# Shaping a nanobody against a DNA alkylation repair enzyme

The target is a DNA alkylation repair enzyme from Actinomycetes, or possibly one domain of it: MTNSTQEIQQDLEDLSGHTILAVNEKHGDDHSVNLTKLRAVAKQLKKNHPLALELWATGDSNARLLALLIARTKEFSATELDTMLRESRTPKVRDWLVNYHVKNPRTLSSCAGTGSGRWTRM

The starting nanobody (VHH) is: QVQLVETGGGLVQAGGSLRLSCAASGSGSIVVTMGWFRQAPGKEREFVATIDFYRGTIYYADSVKGRFTISRDNGKNMVYLQMHSLKPEDTAIYYCAAVVVELPRGVELYLYWGQGTQVTVSS

Structure prediction before any mutation:
Amino acid sequence: MTNSTQEIQQDLEDLSGHTILAVNEKHGDDHSVNLTKLRAVAKQLKKNHPLALELWATGDSNARLLALLIARTKEFSATELDTMLRESRTPKVRDWLVNYHVKNPRTLSSCAGTGSGRWTRM
Amino acid sequence: QVQLVETGGGLVQAGGSLRLSCAASGSGSIVVTMGWFRQAPGKEREFVATIDFYRGTIYYADSVKGRFTISRDNGKNMVYLQMHSLKPEDTAIYYCAAVVVELPRGVELYLYWGQGTQVTVSS
């Protein structure tokens, strides 16, 4: 088998609509997610609300940041946002949840009836 | 990390049918897309079919449309390729592939490959 990883990855991107950033053949294990890499992964995955909910459910902070980048604000219910805000354990996750999805005018209108506390500056 | 295991290959006469299966296993991983590629002797590996687990989108190569069907089990990381009206030209090693988000520390996007399963279509 002589096909390069790059050729195979391009075929996947051309036919499936996905862009693959890496192939795990001789993987180093010292990865820490930074914002540039996180945003690159989000760009490759594109908006994907069901995947965002699955990522959020893992409880992993980096997975939750990715979830917030690929979620569709319009698809959140007010109940989901309230639950997610209560689940947010780190300042960055909470800040991104508020700034990207709670402060959206449509999301604010949906949340008006929850009465879960202050939403202005988390 | 993810391991992919293909089954279902074999020898079949032209016009026959086969069903390939692939299981993705591993902890801390979310499978986003699975699909099939094939490589005939002396040729480059080519795309056959993919299914997106979350969007539900399915793609086929033109050479297999109408003859092959890709499907998955809900809630499992299993994908199937049902092949009908097989031709000698379908003879190849069929590889399962998966696009996976891994959560070992941070978030990484990977493409994994199976070892392949031989499909031989005799005339």

The site is largely helical. It offers hydrophobic side chains such as target L45, L51, L55 and L66, the charges of K37 and E54, and a loop running from K46 to N48. The nanobody meets it with all three binding loops (CDR1, CDR2 and CDR3) and part of its framework. Numbering is sequential along each chain and follows no antibody scheme.

Every structure and outcome described here is computed, and none is measured. Each round makes one or more replacements in the parent, the best design so far, and is judged against it.

## Round 1: R55W

R55W, in CDR2, ranks worse, and the parent stays. Binder R55 hydrogen-bonds to the backbone of target L45 and rests against target N48. The variant cannot be placed reliably, so its contacts are unknown. A rigid indole probably cannot reach the backbone as arginine's long, flexible side chain does.

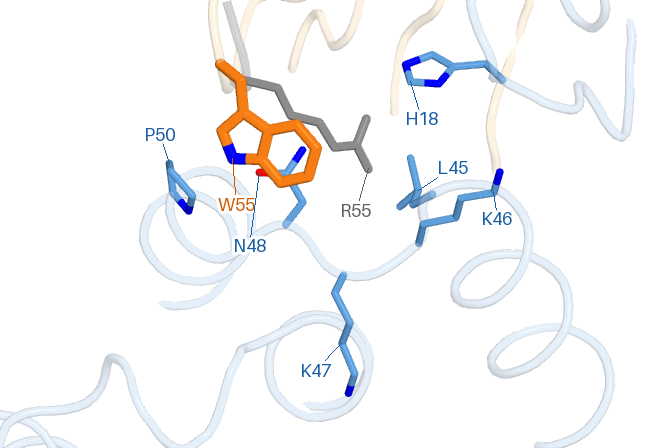
R55W laid onto the parent's pose, with the old side chain gray, the new one orange, and target residues including L45, K47 and N48 blue. Throughout, dashed lines are the polar contacts of just the one model drawn; the description keeps to bonds found in a majority of the models.

## Round 2: Y54R

With Y54R, also in CDR2, computed binding goes down, so tyrosine is kept. Its ring lies against target P50, L51 and E54. Arginine might seem a natural partner for the glutamate, but the model finds no dependable pose for it. The proline and leucine may make a broad ring more useful here than a charge.

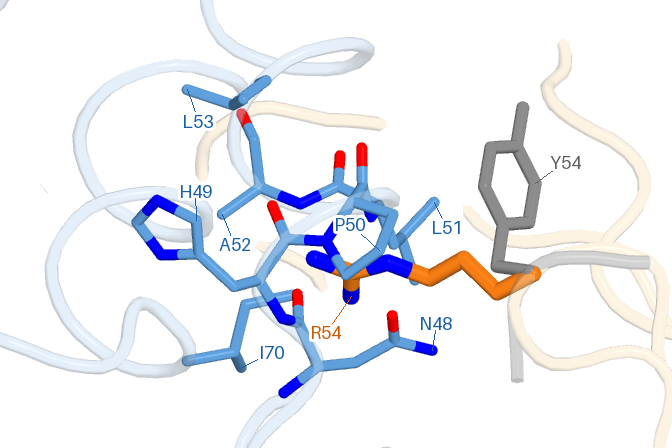
Y54R laid onto the parent's pose, near target N48, H49, P50 and L51.

## Round 3: Y110V

The CDR3 replacement Y110V ranks far better and becomes the parent. Binder Y110 lies against target N24, whereas valine has no consistent partner, and the nanobody shifts on the target. Losing a contact does not itself explain a gain. One possibility is that removing the bulky ring lets the rest of the interface settle more favorably.

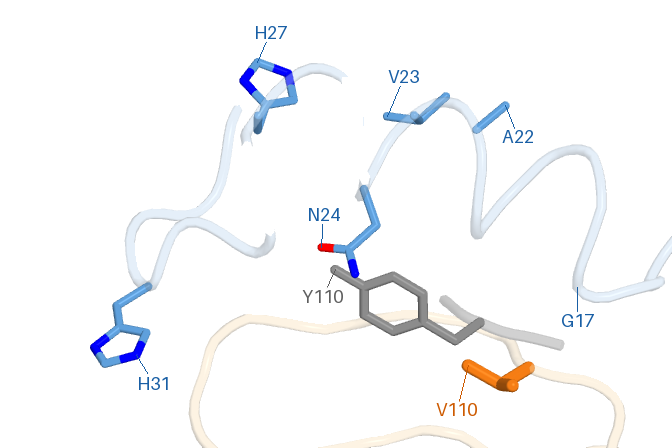
Y110V, with target A22, V23, N24 and H27.

## Round 4: V99K

V99K, in CDR3, makes the design far less likely to bind, by the model, and is dropped. In this parent, V99 makes a hydrophobic contact with target L15. The lysine variant has no trustworthy pose, suggesting that a long, charged side chain is hard to accommodate in these particular surroundings.

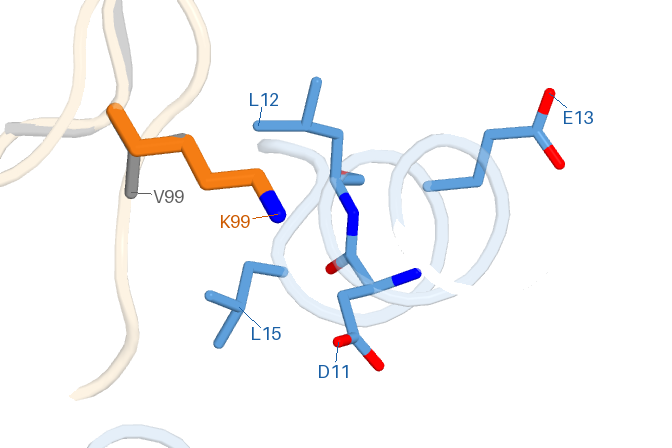
V99K laid onto the parent's pose, beside target D11, L12, E13 and L15.

## Round 5: Y54N

Computed binding falls steeply with Y54N, and the parent is unchanged. No reliable placement emerges. Asparagine is small and polar, and presumably cannot cover target P50, L51 and E54 as tyrosine does. Together with Y54R, this points to the value of the ring's packing surface.

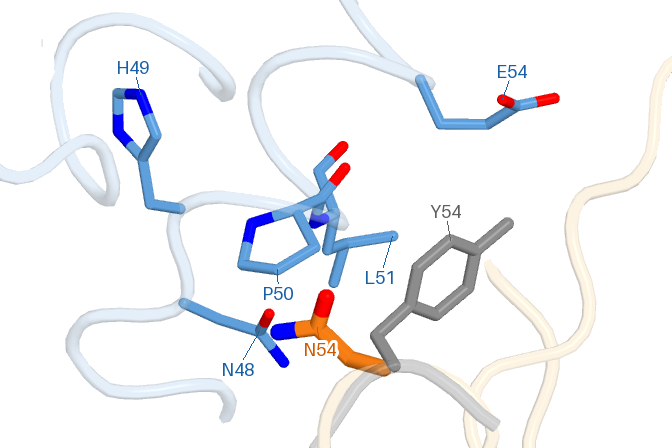
Y54N laid onto the parent's pose, with target P50, L51 and E54.

## Round 6: V99A + L109Q

The CDR3 pair V99A + L109Q ranks far worse and is discarded. In the parent, V99 meets target L15, while L109 sits among target I20, V41, Q44 and L45. The variant's pose is uncertain. Alanine removes nonpolar surface and glutamine brings an amide to a mostly greasy patch, so either could be responsible.

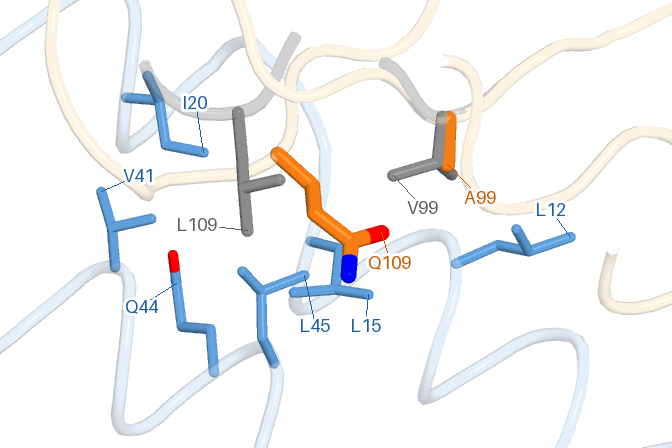
V99A + L109Q laid onto the parent's pose, with target L15, I20, V41, Q44 and L45.

## Round 7: P104R

P104R, in CDR3, raises computed binding and is carried forward. Proline only grazes target D60, and arginine forms no lasting contact, so there is no salt bridge to credit. The contacts leave this gain unexplained, although releasing proline's backbone constraint could help the loop.

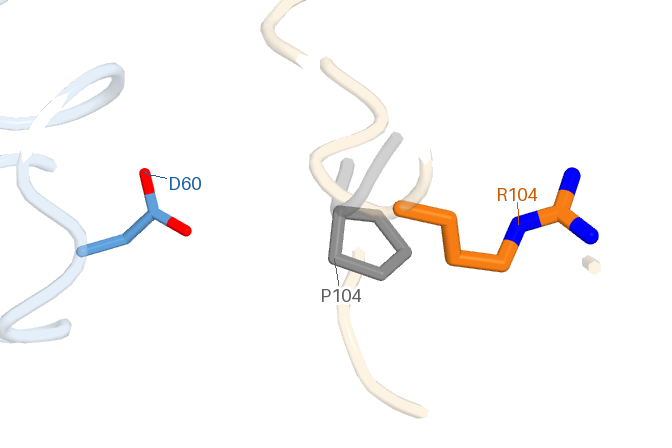
P104R, with target D60.

## Round 8: V101F

V101F, in CDR3, ranks far worse, and the parent stands. Valine lightly brushes target L45, L55 and L66, and phenylalanine presses against L55, A63 and L66. However, the nanobody moves: binder V32 loses target L45, binder F37 loses target L12, and binder Y59 loses target I8. The ring seems too large, gaining local packing at the expense of the wider interface.

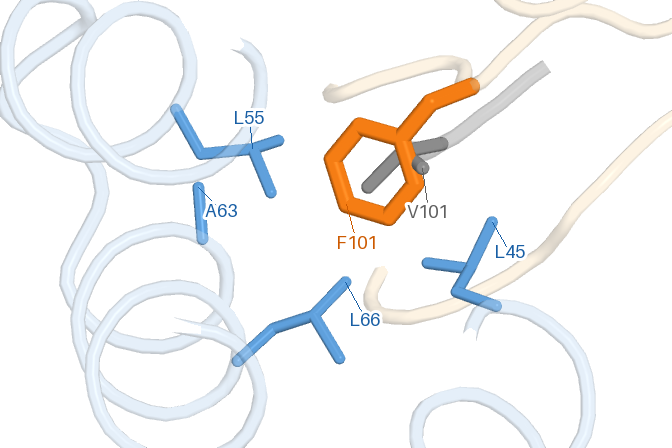
V101F among target L45, L55, A63 and L66.

## Round 9: R105Y + L109F

By the model, R105Y + L109F in CDR3 is much less likely to bind, and neither replacement is kept. Binder R105 only skims target K37, while L109 nestles against target L15, V41, Q44 and L45. The variant gives no dependable pose. Crowding by phenylalanine is plausible, but its effect cannot be separated from the tyrosine's.

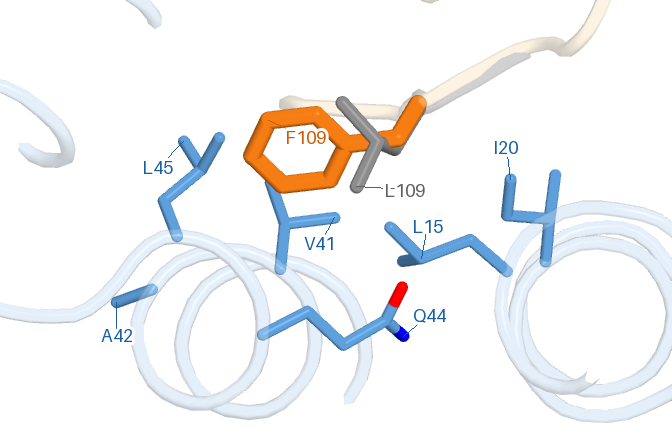
L109F laid onto the parent's pose, with target L15, V41, Q44 and L45.

## Round 10: E108S + L109S

Computed binding goes down with E108S + L109S, and this CDR3 pair is set aside. Binder E108 forms a salt bridge with target K37, and L109 covers the patch around target V41 and L45. In the shifted pose, S108 just reaches V41, and S109 only grazes V41 and Q44. Serine supplies neither the charge nor the hydrophobic bulk, and either loss could matter.

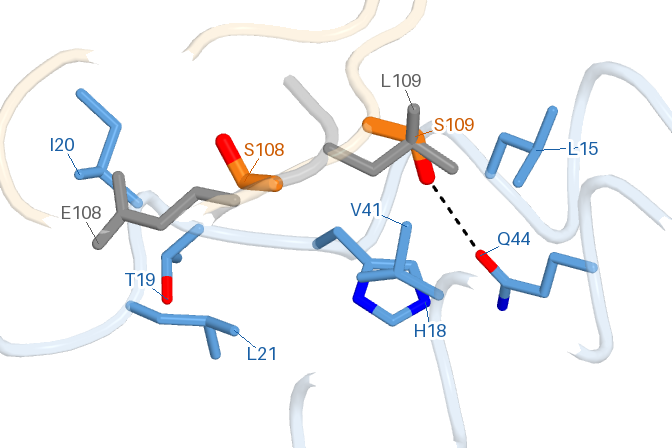
E108S + L109S, with target L15, I20, V41 and Q44.

## Round 11: V32N + V107I

V32N + V107I, spanning CDR1 and CDR3, ranks worse, so both valines stay. Binder V32 sits against target L45 and L51, whereas asparagine makes only glancing contact with these and N48. I107 keeps valine's contacts with target L38, V41 and N62 and adds A63, which binder L103 loses. The cost may come from a polar group facing leucines, from competition for A63, or from both.

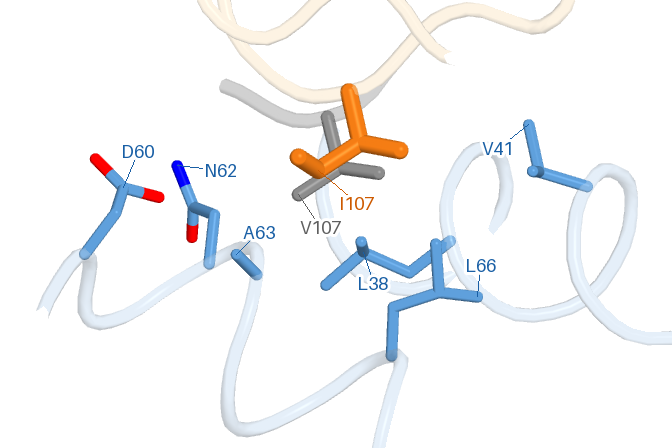
V107I, with target L38, V41, N62 and A63.

## Round 12: R55D

R55D leaves the design less likely to bind, by the model, and is not retained. In this parent, R55 hydrogen-bonds to the backbone of target L45 and K47. Aspartate keeps the contact with target N48 but cannot donate such bonds, a likely reason for the decline. Binder D52 gains a hydrogen bond to N48, while binder I30 loses target E54.

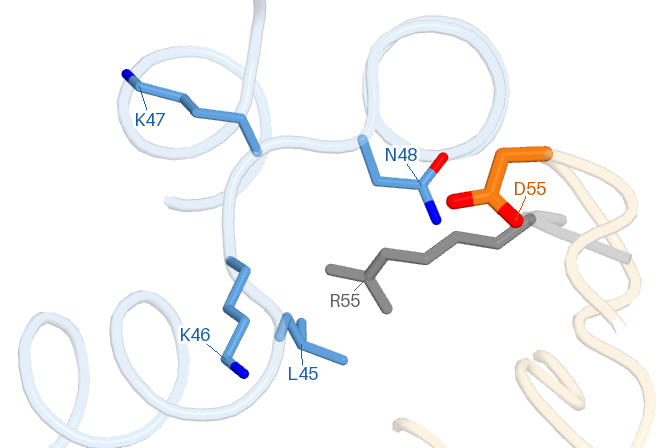
R55D beside target L45, K46, K47 and N48.

## Round 13: V99K + V101I

V99K + V101I ranks better and becomes the parent. V99 has no steady partner by this stage, whereas K99 lies against target L12, presumably through its hydrocarbon stem. I101 turns valine's light touches into packing against target L45, L55 and L66, and adds L51. The pose shifts, and binder L111 leaves target S16.

Isoleucine appears to fill the space without phenylalanine's bulk, but neither replacement can take sole credit. V99K alone ranks far worse in round 4, so its effect seems to depend on context, perhaps on I101 or R104.

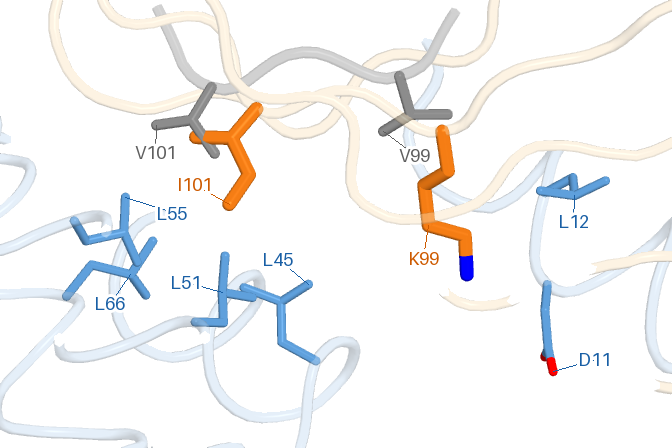
V99K + V101I, with target L12, L45, L51, L55 and L66.

## Round 14: K99M

With K99M, computed binding drops sharply, so lysine stays. Methionine does not maintain lysine's contact with target L12, the nanobody moves, and binder I101 loses target L66. A side chain of similar length is apparently insufficient. Lysine's charge may help set the pose, though the contacts show no charged partner for it.

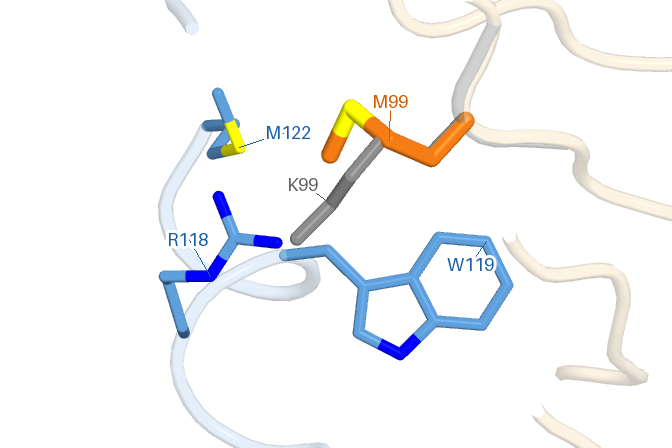
K99M, with the parent laid onto the new pose and target R118, W119 and M122 drawn.

## Round 15: I30G

The CDR1 replacement I30G ranks far worse, and the parent is retained. Isoleucine rests on target E54 and L55, while glycine holds no stable contact. As the pose changes, binder L103 gains target D60 but binder I101 loses target L66. Removing the side chain probably costs a hydrophobic anchor and may also loosen the loop.

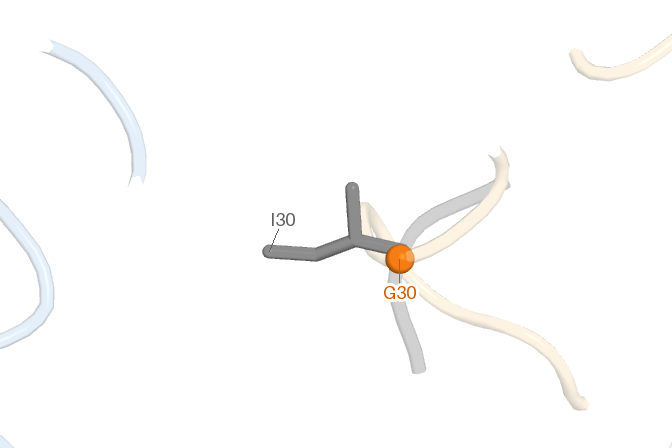
I30G, with the parent laid onto the new pose and no target residue near enough to draw.

## What this target wants from a binder

The best design comes from round 13 and carries V99K + V101I + P104R + Y110V. It ranks far better than the start, and its interface is predicted with confidence.

Its sequence is: QVQLVETGGGLVQAGGSLRLSCAASGSGSIVVTMGWFRQAPGKEREFVATIDFYRGTIYYADSVKGRFTISRDNGKNMVYLQMHSLKPEDTAIYYCAAKVIELRRGVELVLYWGQGTQVTVSS

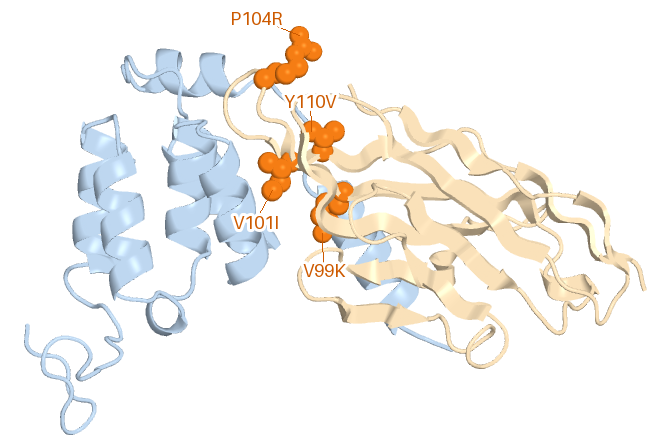
The final complex, with the target pale blue, the binder pale orange, and the side chains that differ from the start as orange spheres.

The predictions favor medium-sized aliphatic side chains over the target's helices. Binder I30, V32 and I101 cover the patch formed by target L45, L51, L55 and L66. Binder L103 meets target A63, and V107 and L109 gather around target V41. In CDR2, the model prefers tyrosine at 54, lying against target P50 and L51, and arginine at 55, hydrogen-bonding to the target backbone.

Lysine at binder position 99, against target L12, is favored in the design that also has I101 and R104. Arginine at 104 and valine at 110 improve the ranking without steady contacts, possibly by influencing how CDR3 sits.

The predictions argue against removing the side chain at 30, replacing the ring at 54 with arginine or asparagine, and putting tryptophan or aspartate at 55, methionine at 99 or phenylalanine at 101. A polar residue at 32, a polar or aromatic one at 109, and loss of the E108 charge also look unfavorable, though that evidence comes only from paired replacements. Added bulk is best judged across the whole interface, since a new contact in one place can cost established ones elsewhere.